Biochemist: How does a nanobody grip a site where greasy strand side chains lie among charged loops and a helix? The target is the bacterial small ribosomal subunit protein bS6.

Target sequence: MSLYEHVFIARQDLSNAQAEGLIEHFSTVLADNGGKVVDREYWGVKTMAYKINKNRKGHYAFLKSDAPSAAVQEMERLMRLHDDVMRVLTIKVDKHAEGPSIQMQKRDERERGDRGDRSDRGDRGDRGGFRR

Starting nanobody: QVQLQESGGGLVQPGGSLRLSCAASGFTLIRAVMSWVRQAPGEGREWVSSIDPIGEDTWYADSVKGRFTIARDNVKNTLYLLMDSLKSDDTAVYYCAKSKGFSPFGDYDYWGQGTQVTVSS

Structure prediction before any mutation:
């Protein structure tokens, strides 16, 4: 049993609900193979550094796991075979960080900016991940 | 044997510009959240900017937003901080830092030695 973090990127033309459904699906895959997803985040649609199959954007999903390496390998294998998943990244970590990632801050800013508030400097200054 | 080495600091007048570099070895930048953190004389660390592992998303402290740009060159495995419109308040030692995972804040596993930026008239 080791600790891992995973990012996968799903194709742009999925809905947000479909992308979040993939998170549930792969969480179940890991659980069925003796692992556990201990936390997850949906980061939304983000611009990629380069195009994948003519997609410039994708749905970014983040998982924190506690799993045997075999369970991680099986989940990754299924992610790579999935028609909607364009990229998979996994890293072994010594400890899972507490609290939401900085990527959630960028997503939250977009959602909160829709309320017509452009003075988001104050909010981010108070909640910068550095303080955690 | 992860190493981070900053360079490009120096003395500059207010309104000037500098480009900081952070050469990374022992890992690939596209697999980590990377950050710039600064420490002014007699003060604690202040987070400056972060960049997403594989994308173009970037984050900035309010104090530097619009003036600083974080960037990376995956071929050279090098992180940059482009600093424009420098102010005396930007005087500090600037560090690049690698997060332990994709969810970074407060959990850096590697730091550089720092590069001094001094803004004075």
């Amino acid at each position: 049993m080791s600790l891992y973090e995973h990012v996968f990127i799903a194709r742009q033309d999925l809905s947000n609900a479909q992308a979040e459904g993939l998170i549930e699906h792969f969480s179940t895959v890991l659980a069925d193979n003796g692992g556990k997803v201990v936390d997850r985040e949906y980061w939304g649609v983000k611009t990629m550094a380069y195009k994948i199959n003519k997609n410039r954007k994708g749905h970014y999903a983040f998982l924190k796991s506690d799993a045997p390496s075999a369970a991680v390998q099986e989940m990754e294998r299924l992610m790579r075979l999935h028609d909607d998943v364009m990229r998979v990244l996994t890293i072994k970590v010594d400890k899972h960080a507490e609290g939401p990632s900085i990527q959630m801050q960028k997503r939250d800013e977009r959602e909160r900016g829709d309320r017509g508030d452009r003075s988001d400097r104050g909010d981010r200054g108070d909640r910068g991940g550095f303080r955690r | 044997q992860v190493q981070l080495q900053e360079s490009g600091g120096g003395l500059v007048q207010p309104g000037g510009s500098l480009r900081l570099s952070c050469a990374a070895s022992g890992f690939t930048l596209i697999r980590a959240v990377m950050s710039w953190v600064r420490q002014a004389p007699g003060e604690g660390r202040e987070w400056v900017s972060s960049i997403d592992p594989i994308g173009e998303d970037t984050w900035y402290a309010d104090s530097v937003k619009g003036r600083f740009t974080i960037a990376r060159d995956n071929v050279k495995n090098t992180l940059y901080l482009l600093m424009d419109s420098l102010k005396s308040d930007d005087t500090a030692v600037y560090y690049c830092a690698k997060s332990k995972g994709f969810s970074p804040f407060g959990d850096y596993d590697y730091w550089g030695q720092g590069t001094q930026v001094t803004v004075s008239s």

Structural biologist: It must cover nonpolar surface without leaving buried charges unpaired. Every structure and binding change here is computed, not measured. Numbering runs sequentially along each chain, not by an antibody scheme.

Biochemist: Does D57G outperform the starting design?

Structural biologist: No, it is predicted to underperform. Glycine removes a negative charge from the binder's CDR2 loop, but neither design settles into a reliable pose, so contacts cannot explain the loss. The starting design remains the parent, the one to beat.

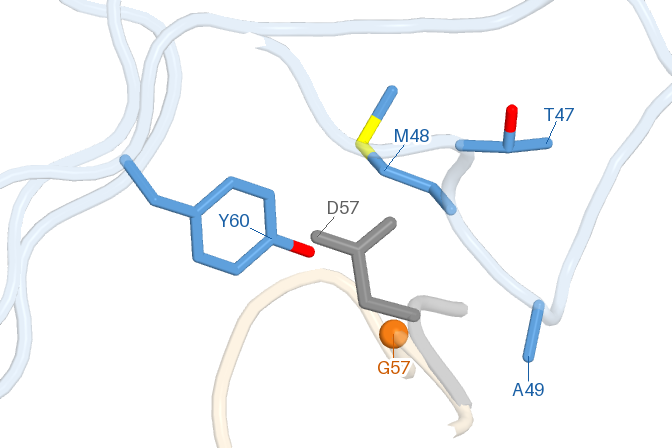
D57G near target Thr47, Met48, Ala49 and Tyr60, with the old binder laid onto the new pose (old side chain gray, new orange, target blue). Each close-up shows one of several predicted models, with close polar atoms joined by dashes; the description keeps to bonds found in a majority of the models.

Biochemist: Has binding improved with K100R/F102I/P104L?

Structural biologist: Yes, predicted binding improves, and a defined pose emerges. In CDR3, Arg100 forms a salt bridge with target Asp94, though it also lies against the like-charged Lys95. Binder Ile102 makes a backbone hydrogen bond to target Glu5 and covers strand residues including Val7, Leu89 and Ile91. Binder Leu104 pairs backbones with the target's own Ile102, in the helix. No single substitution can take the credit, and all three pass into the new parent.

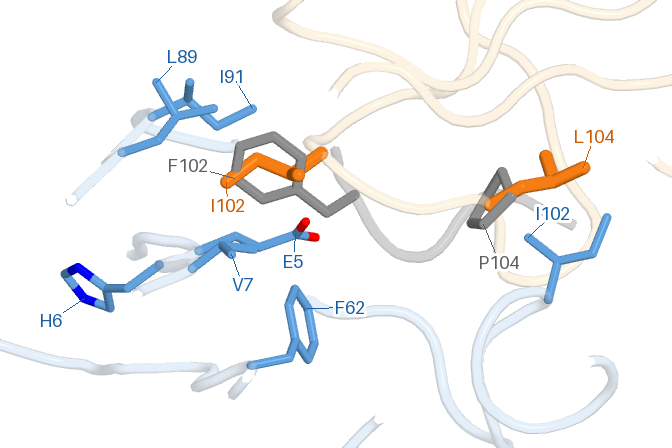
F102I and P104L with target Glu5, Val7, Leu89, Ile91 and Ile102.

Biochemist: Is binding enhanced by W59Y?

Structural biologist: No, it is predicted to be greatly diminished. Trp59 in CDR2 rests against target helix residues Ile102, Gln103 and Lys106, whereas the tyrosine design has no dependable placement. The smaller ring probably cannot span the same surface.

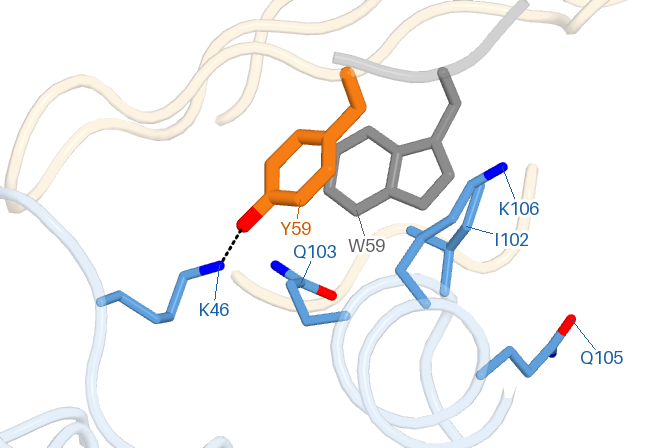
W59Y with target Ile102, Gln103 and Lys106.

Biochemist: True or false: R31F/I102F changes binding very little.

Structural biologist: False; modelled binding improves, making this the parent. In CDR1, Phe31 touches target Leu89, where arginine touched Ile91. The restored binder Phe102 keeps isoleucine's contacts and adds target Phe62. The pose also shifts, moving binder Ile54 from target Val7 and Tyr60 onto Ile9, Met48 and Tyr50. Aromatic rings plausibly suit these nonpolar strands, though their separate contributions are unknown.

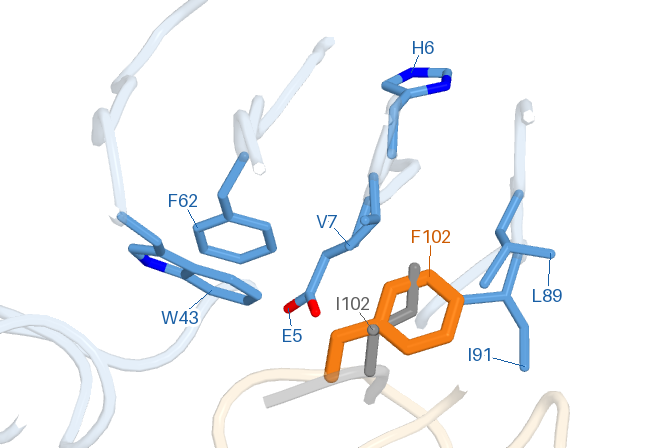
I102F with target Val7, Phe62, Leu89 and Ile91.

Biochemist: Does I54F/E56Q/F105Y outperform the parent?

Structural biologist: No, it underperforms badly in the prediction. In a shifted pose, binder residue 54 gains target Tyr60 but loses Ile9, Met48, Tyr50 and Arg87. Neutral Gln56 gives up the salt bridge to target Arg56, and binder residue 105 trades packing against target Ile102 for a hydrogen bond to Gln105. Any of these losses could matter.

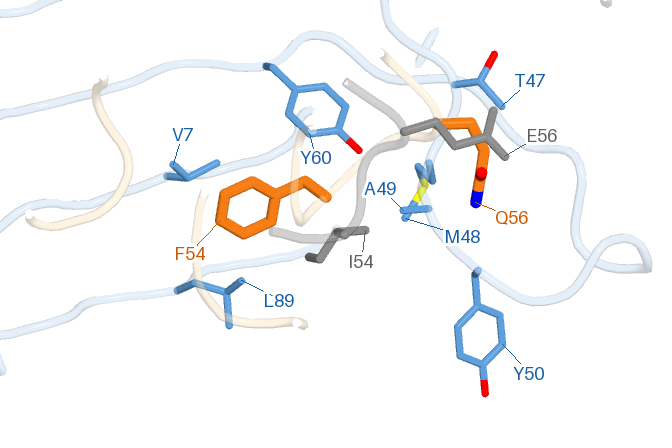
I54F and E56Q with target Met48, Tyr50, Tyr60 and Leu89.

Biochemist: Compared with the parent, does I54N/R100P/F102T improve binding?

Structural biologist: No, predicted binding declines sharply, with no trustworthy pose. Two large hydrophobic side chains become smaller and polar, and proline cannot replace arginine's salt bridge to target Asp94. Stripping both loops probably leaves too little to hold them in place.

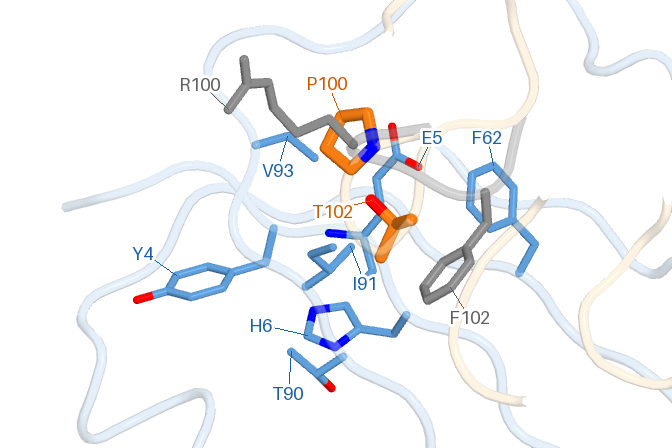
F102T and R100P laid onto the parent's pose, near target Glu5, Phe62 and Ile91.

Biochemist: Does I54Y/G55I/S103P enhance binding?

Structural biologist: No, computed binding is much diminished, and the placement becomes uncertain. The parent's Gly55 makes a backbone hydrogen bond to target Tyr60, so extra bulk there and at 54 may crowd CDR2. Binder Ser103 only grazes the target, but proline could distort its loop.

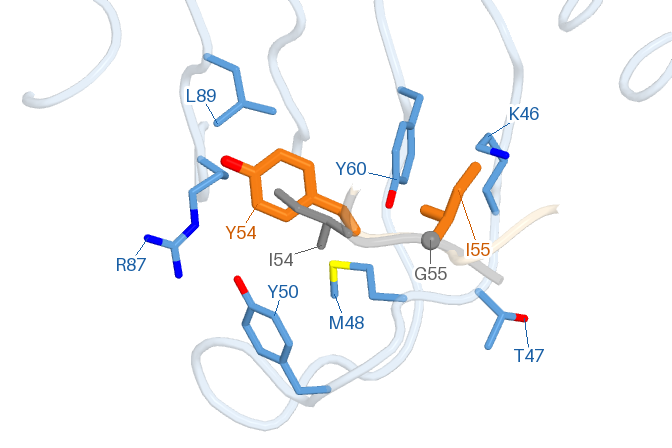
I54Y and G55I laid onto the parent's pose, near target Met48, Tyr50 and Tyr60.

Biochemist: True or false: F31K/I54L/F105N makes little difference.

Structural biologist: False; predicted binding deteriorates. The pose shifts, and binder Lys31 finds no steady partner. Leu54 keeps only target Leu89 among its packing partners, while Asn105 loses phenylalanine's hold on target Ile102. New contacts elsewhere in CDR3 apparently fail to offset the lost nonpolar packing.

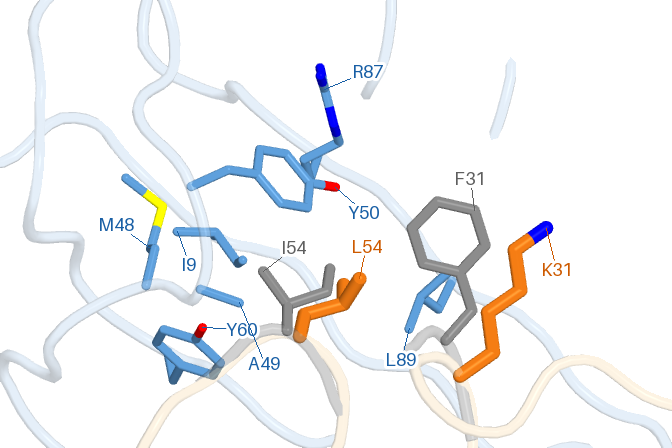
I54L and F31K with target Ile9, Tyr50 and Leu89.

Biochemist: Does T58Q/F102H outperform the parent?

Structural biologist: No, it is predicted to fall far short, without a settled pose. Binder Thr58 contributes a backbone hydrogen bond to target Lys106, which glutamine could in principle keep. That makes polar histidine against target Val7, Phe62 and Ile91 the likelier culprit, although the pair does not isolate it.

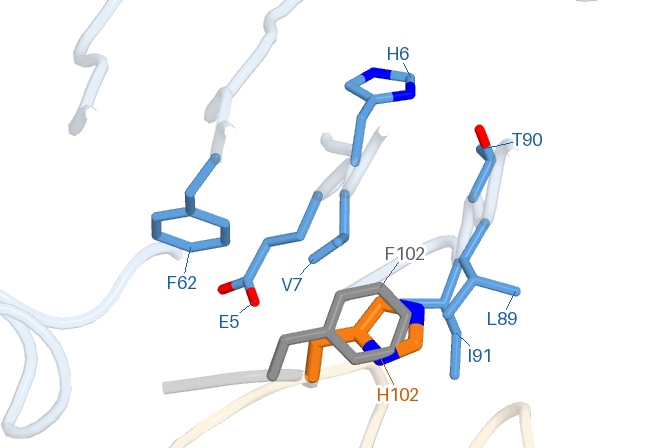
F102H laid onto the parent's pose, near target Val7, Phe62 and Ile91.

Biochemist: Has binding improved with I54L alone?

Structural biologist: No, modelled binding declines. Leucine keeps most of isoleucine's contacts and adds a backbone hydrogen bond to target Tyr60, but loses Met48. Since the two are isomers, the site seems sensitive to where the side chain branches.

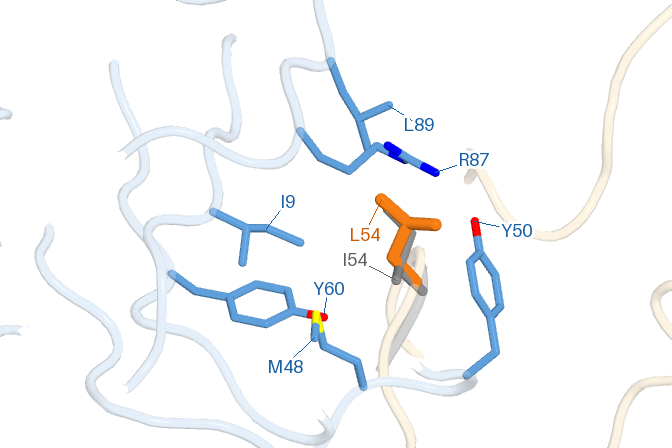
I54L with target Ile9, Met48, Tyr50 and Tyr60.

Biochemist: Is binding enhanced by F31I?

Structural biologist: No, it is expected to be diminished. Both side chains touch target Leu89, so the contacts do not explain the difference. A flat ring may simply cover that surface better.

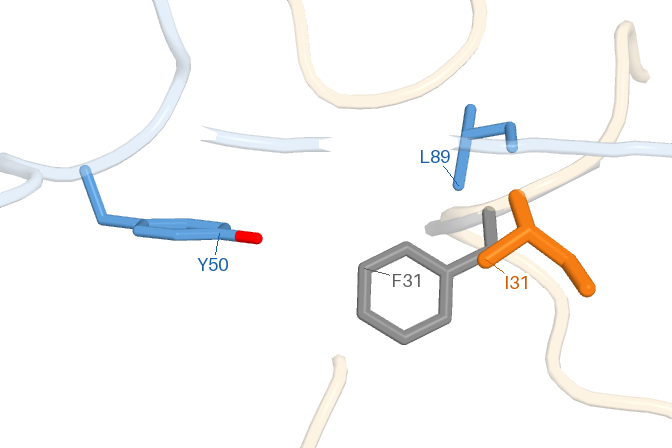
F31I with target Tyr50 and Leu89.

Biochemist: True or false: D57Q/R100K/G101L leaves binding much the same.

Structural biologist: False; predicted binding deteriorates severely, and no clear pose remains. The parent's Asp57 forms salt bridges with target Lys46 and Arg110, which neutral glutamine cannot do. Lysine keeps the binder's charge at 100 but changes its reach, and leucine may restrict CDR3 at 101, so the blame could be shared.

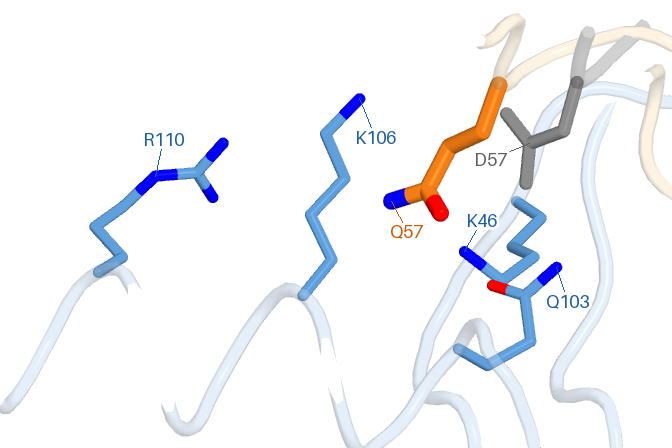
D57Q with target Lys46, Lys106 and Arg110.

Biochemist: Does D57E outperform the parent?

Structural biologist: No, it underperforms by a wide predicted margin and cannot be placed reliably. Glutamate keeps the charge but adds a methylene. That suggests the carboxylate needs precise positioning between target Lys46 and Arg110.

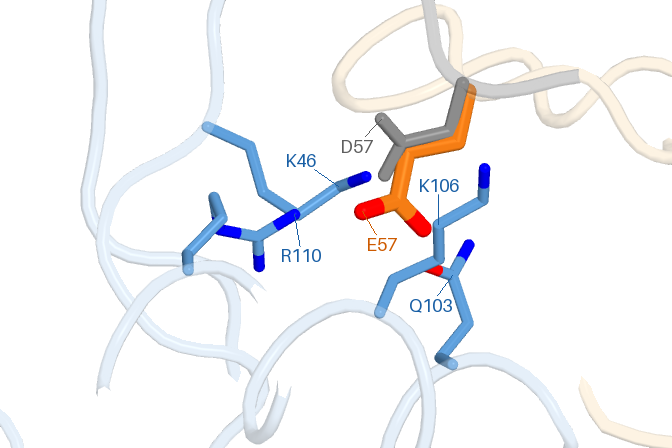
D57E laid onto the parent's pose, near target Lys46, Lys106 and Arg110.

Biochemist: Against the parent, does P53L improve binding?

Structural biologist: Yes, computed binding improves, and this becomes the parent. In CDR2, proline touched target Leu89, whereas leucine reaches Val7. Binder Asp52 and Phe102 also gain contacts with target Gln103, and binder Glu56 settles against target Thr47. The longer nonpolar side chain, a freer backbone, or both may seat the loops better.

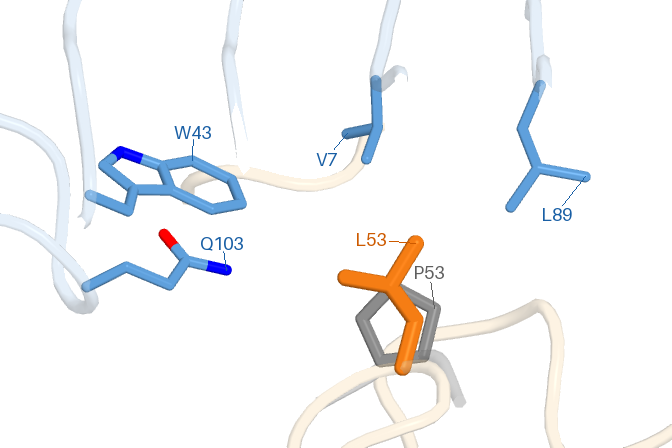
P53L with target Val7, Trp43, Leu89 and Gln103.

Biochemist: Is binding enhanced by E56S/F105G?

Structural biologist: No, it is predicted to be diminished. Binder Ser56 hydrogen-bonds to the backbone of target Thr47 but loses the salt bridge to target Arg56. Binder Gly105 merely brushes target Ile102, and although binder Leu104 moves onto that residue, the rearrangement apparently does not compensate.

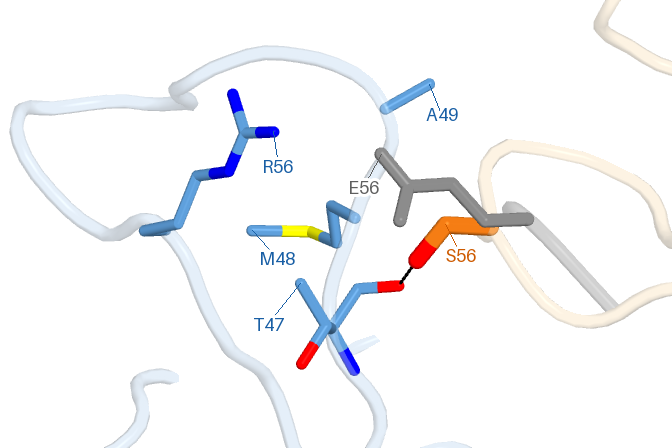
E56S with target Thr47, Met48, Ala49 and Arg56.

Biochemist: Which design comes out best overall?

Structural biologist: The one carrying R31F/P53L/K100R/P104L, with residue 102 back at its original phenylalanine. It is predicted to bind far better than the start, with moderate confidence in the interface.

Final sequence: QVQLQESGGGLVQPGGSLRLSCAASGFTLIFAVMSWVRQAPGEGREWVSSIDLIGEDTWYADSVKGRFTIARDNVKNTLYLLMDSLKSDDTAVYYCAKSRGFSLFGDYDYWGQGTQVTVSS

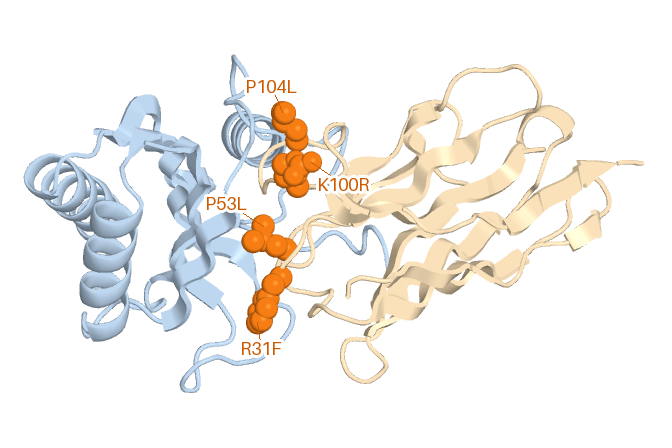
The final complex, target pale blue and binder pale orange, with side chains that differ from the start as orange spheres.

Biochemist: So what does this target want from a binder?

Structural biologist: The predictions favor well-fitted hydrophobic side chains over its strands and neighboring loop. Binder Phe31 covers target Leu89, Leu53 reaches target Val7, and Ile54 nestles among target Ile9, Met48 and Tyr50. Binder Phe102 lies across the strands, while Trp59 supplies a broad ring against the helix.

Around that core, they favor complementary charges, most clearly the binder's short Asp57 between target Lys46 and Arg110. Binder Glu56 pairs with target Arg56, Arg100 with target Asp94, and Phe105 covers target Ile102, though support for these comes only from combined substitutions.

They disfavor designs that make the core polar, shrink its rings or remove those acids. Even the conservative-looking I54L, D57E and W59Y weaken predicted binding, so shape and reach appear to matter alongside chemical class.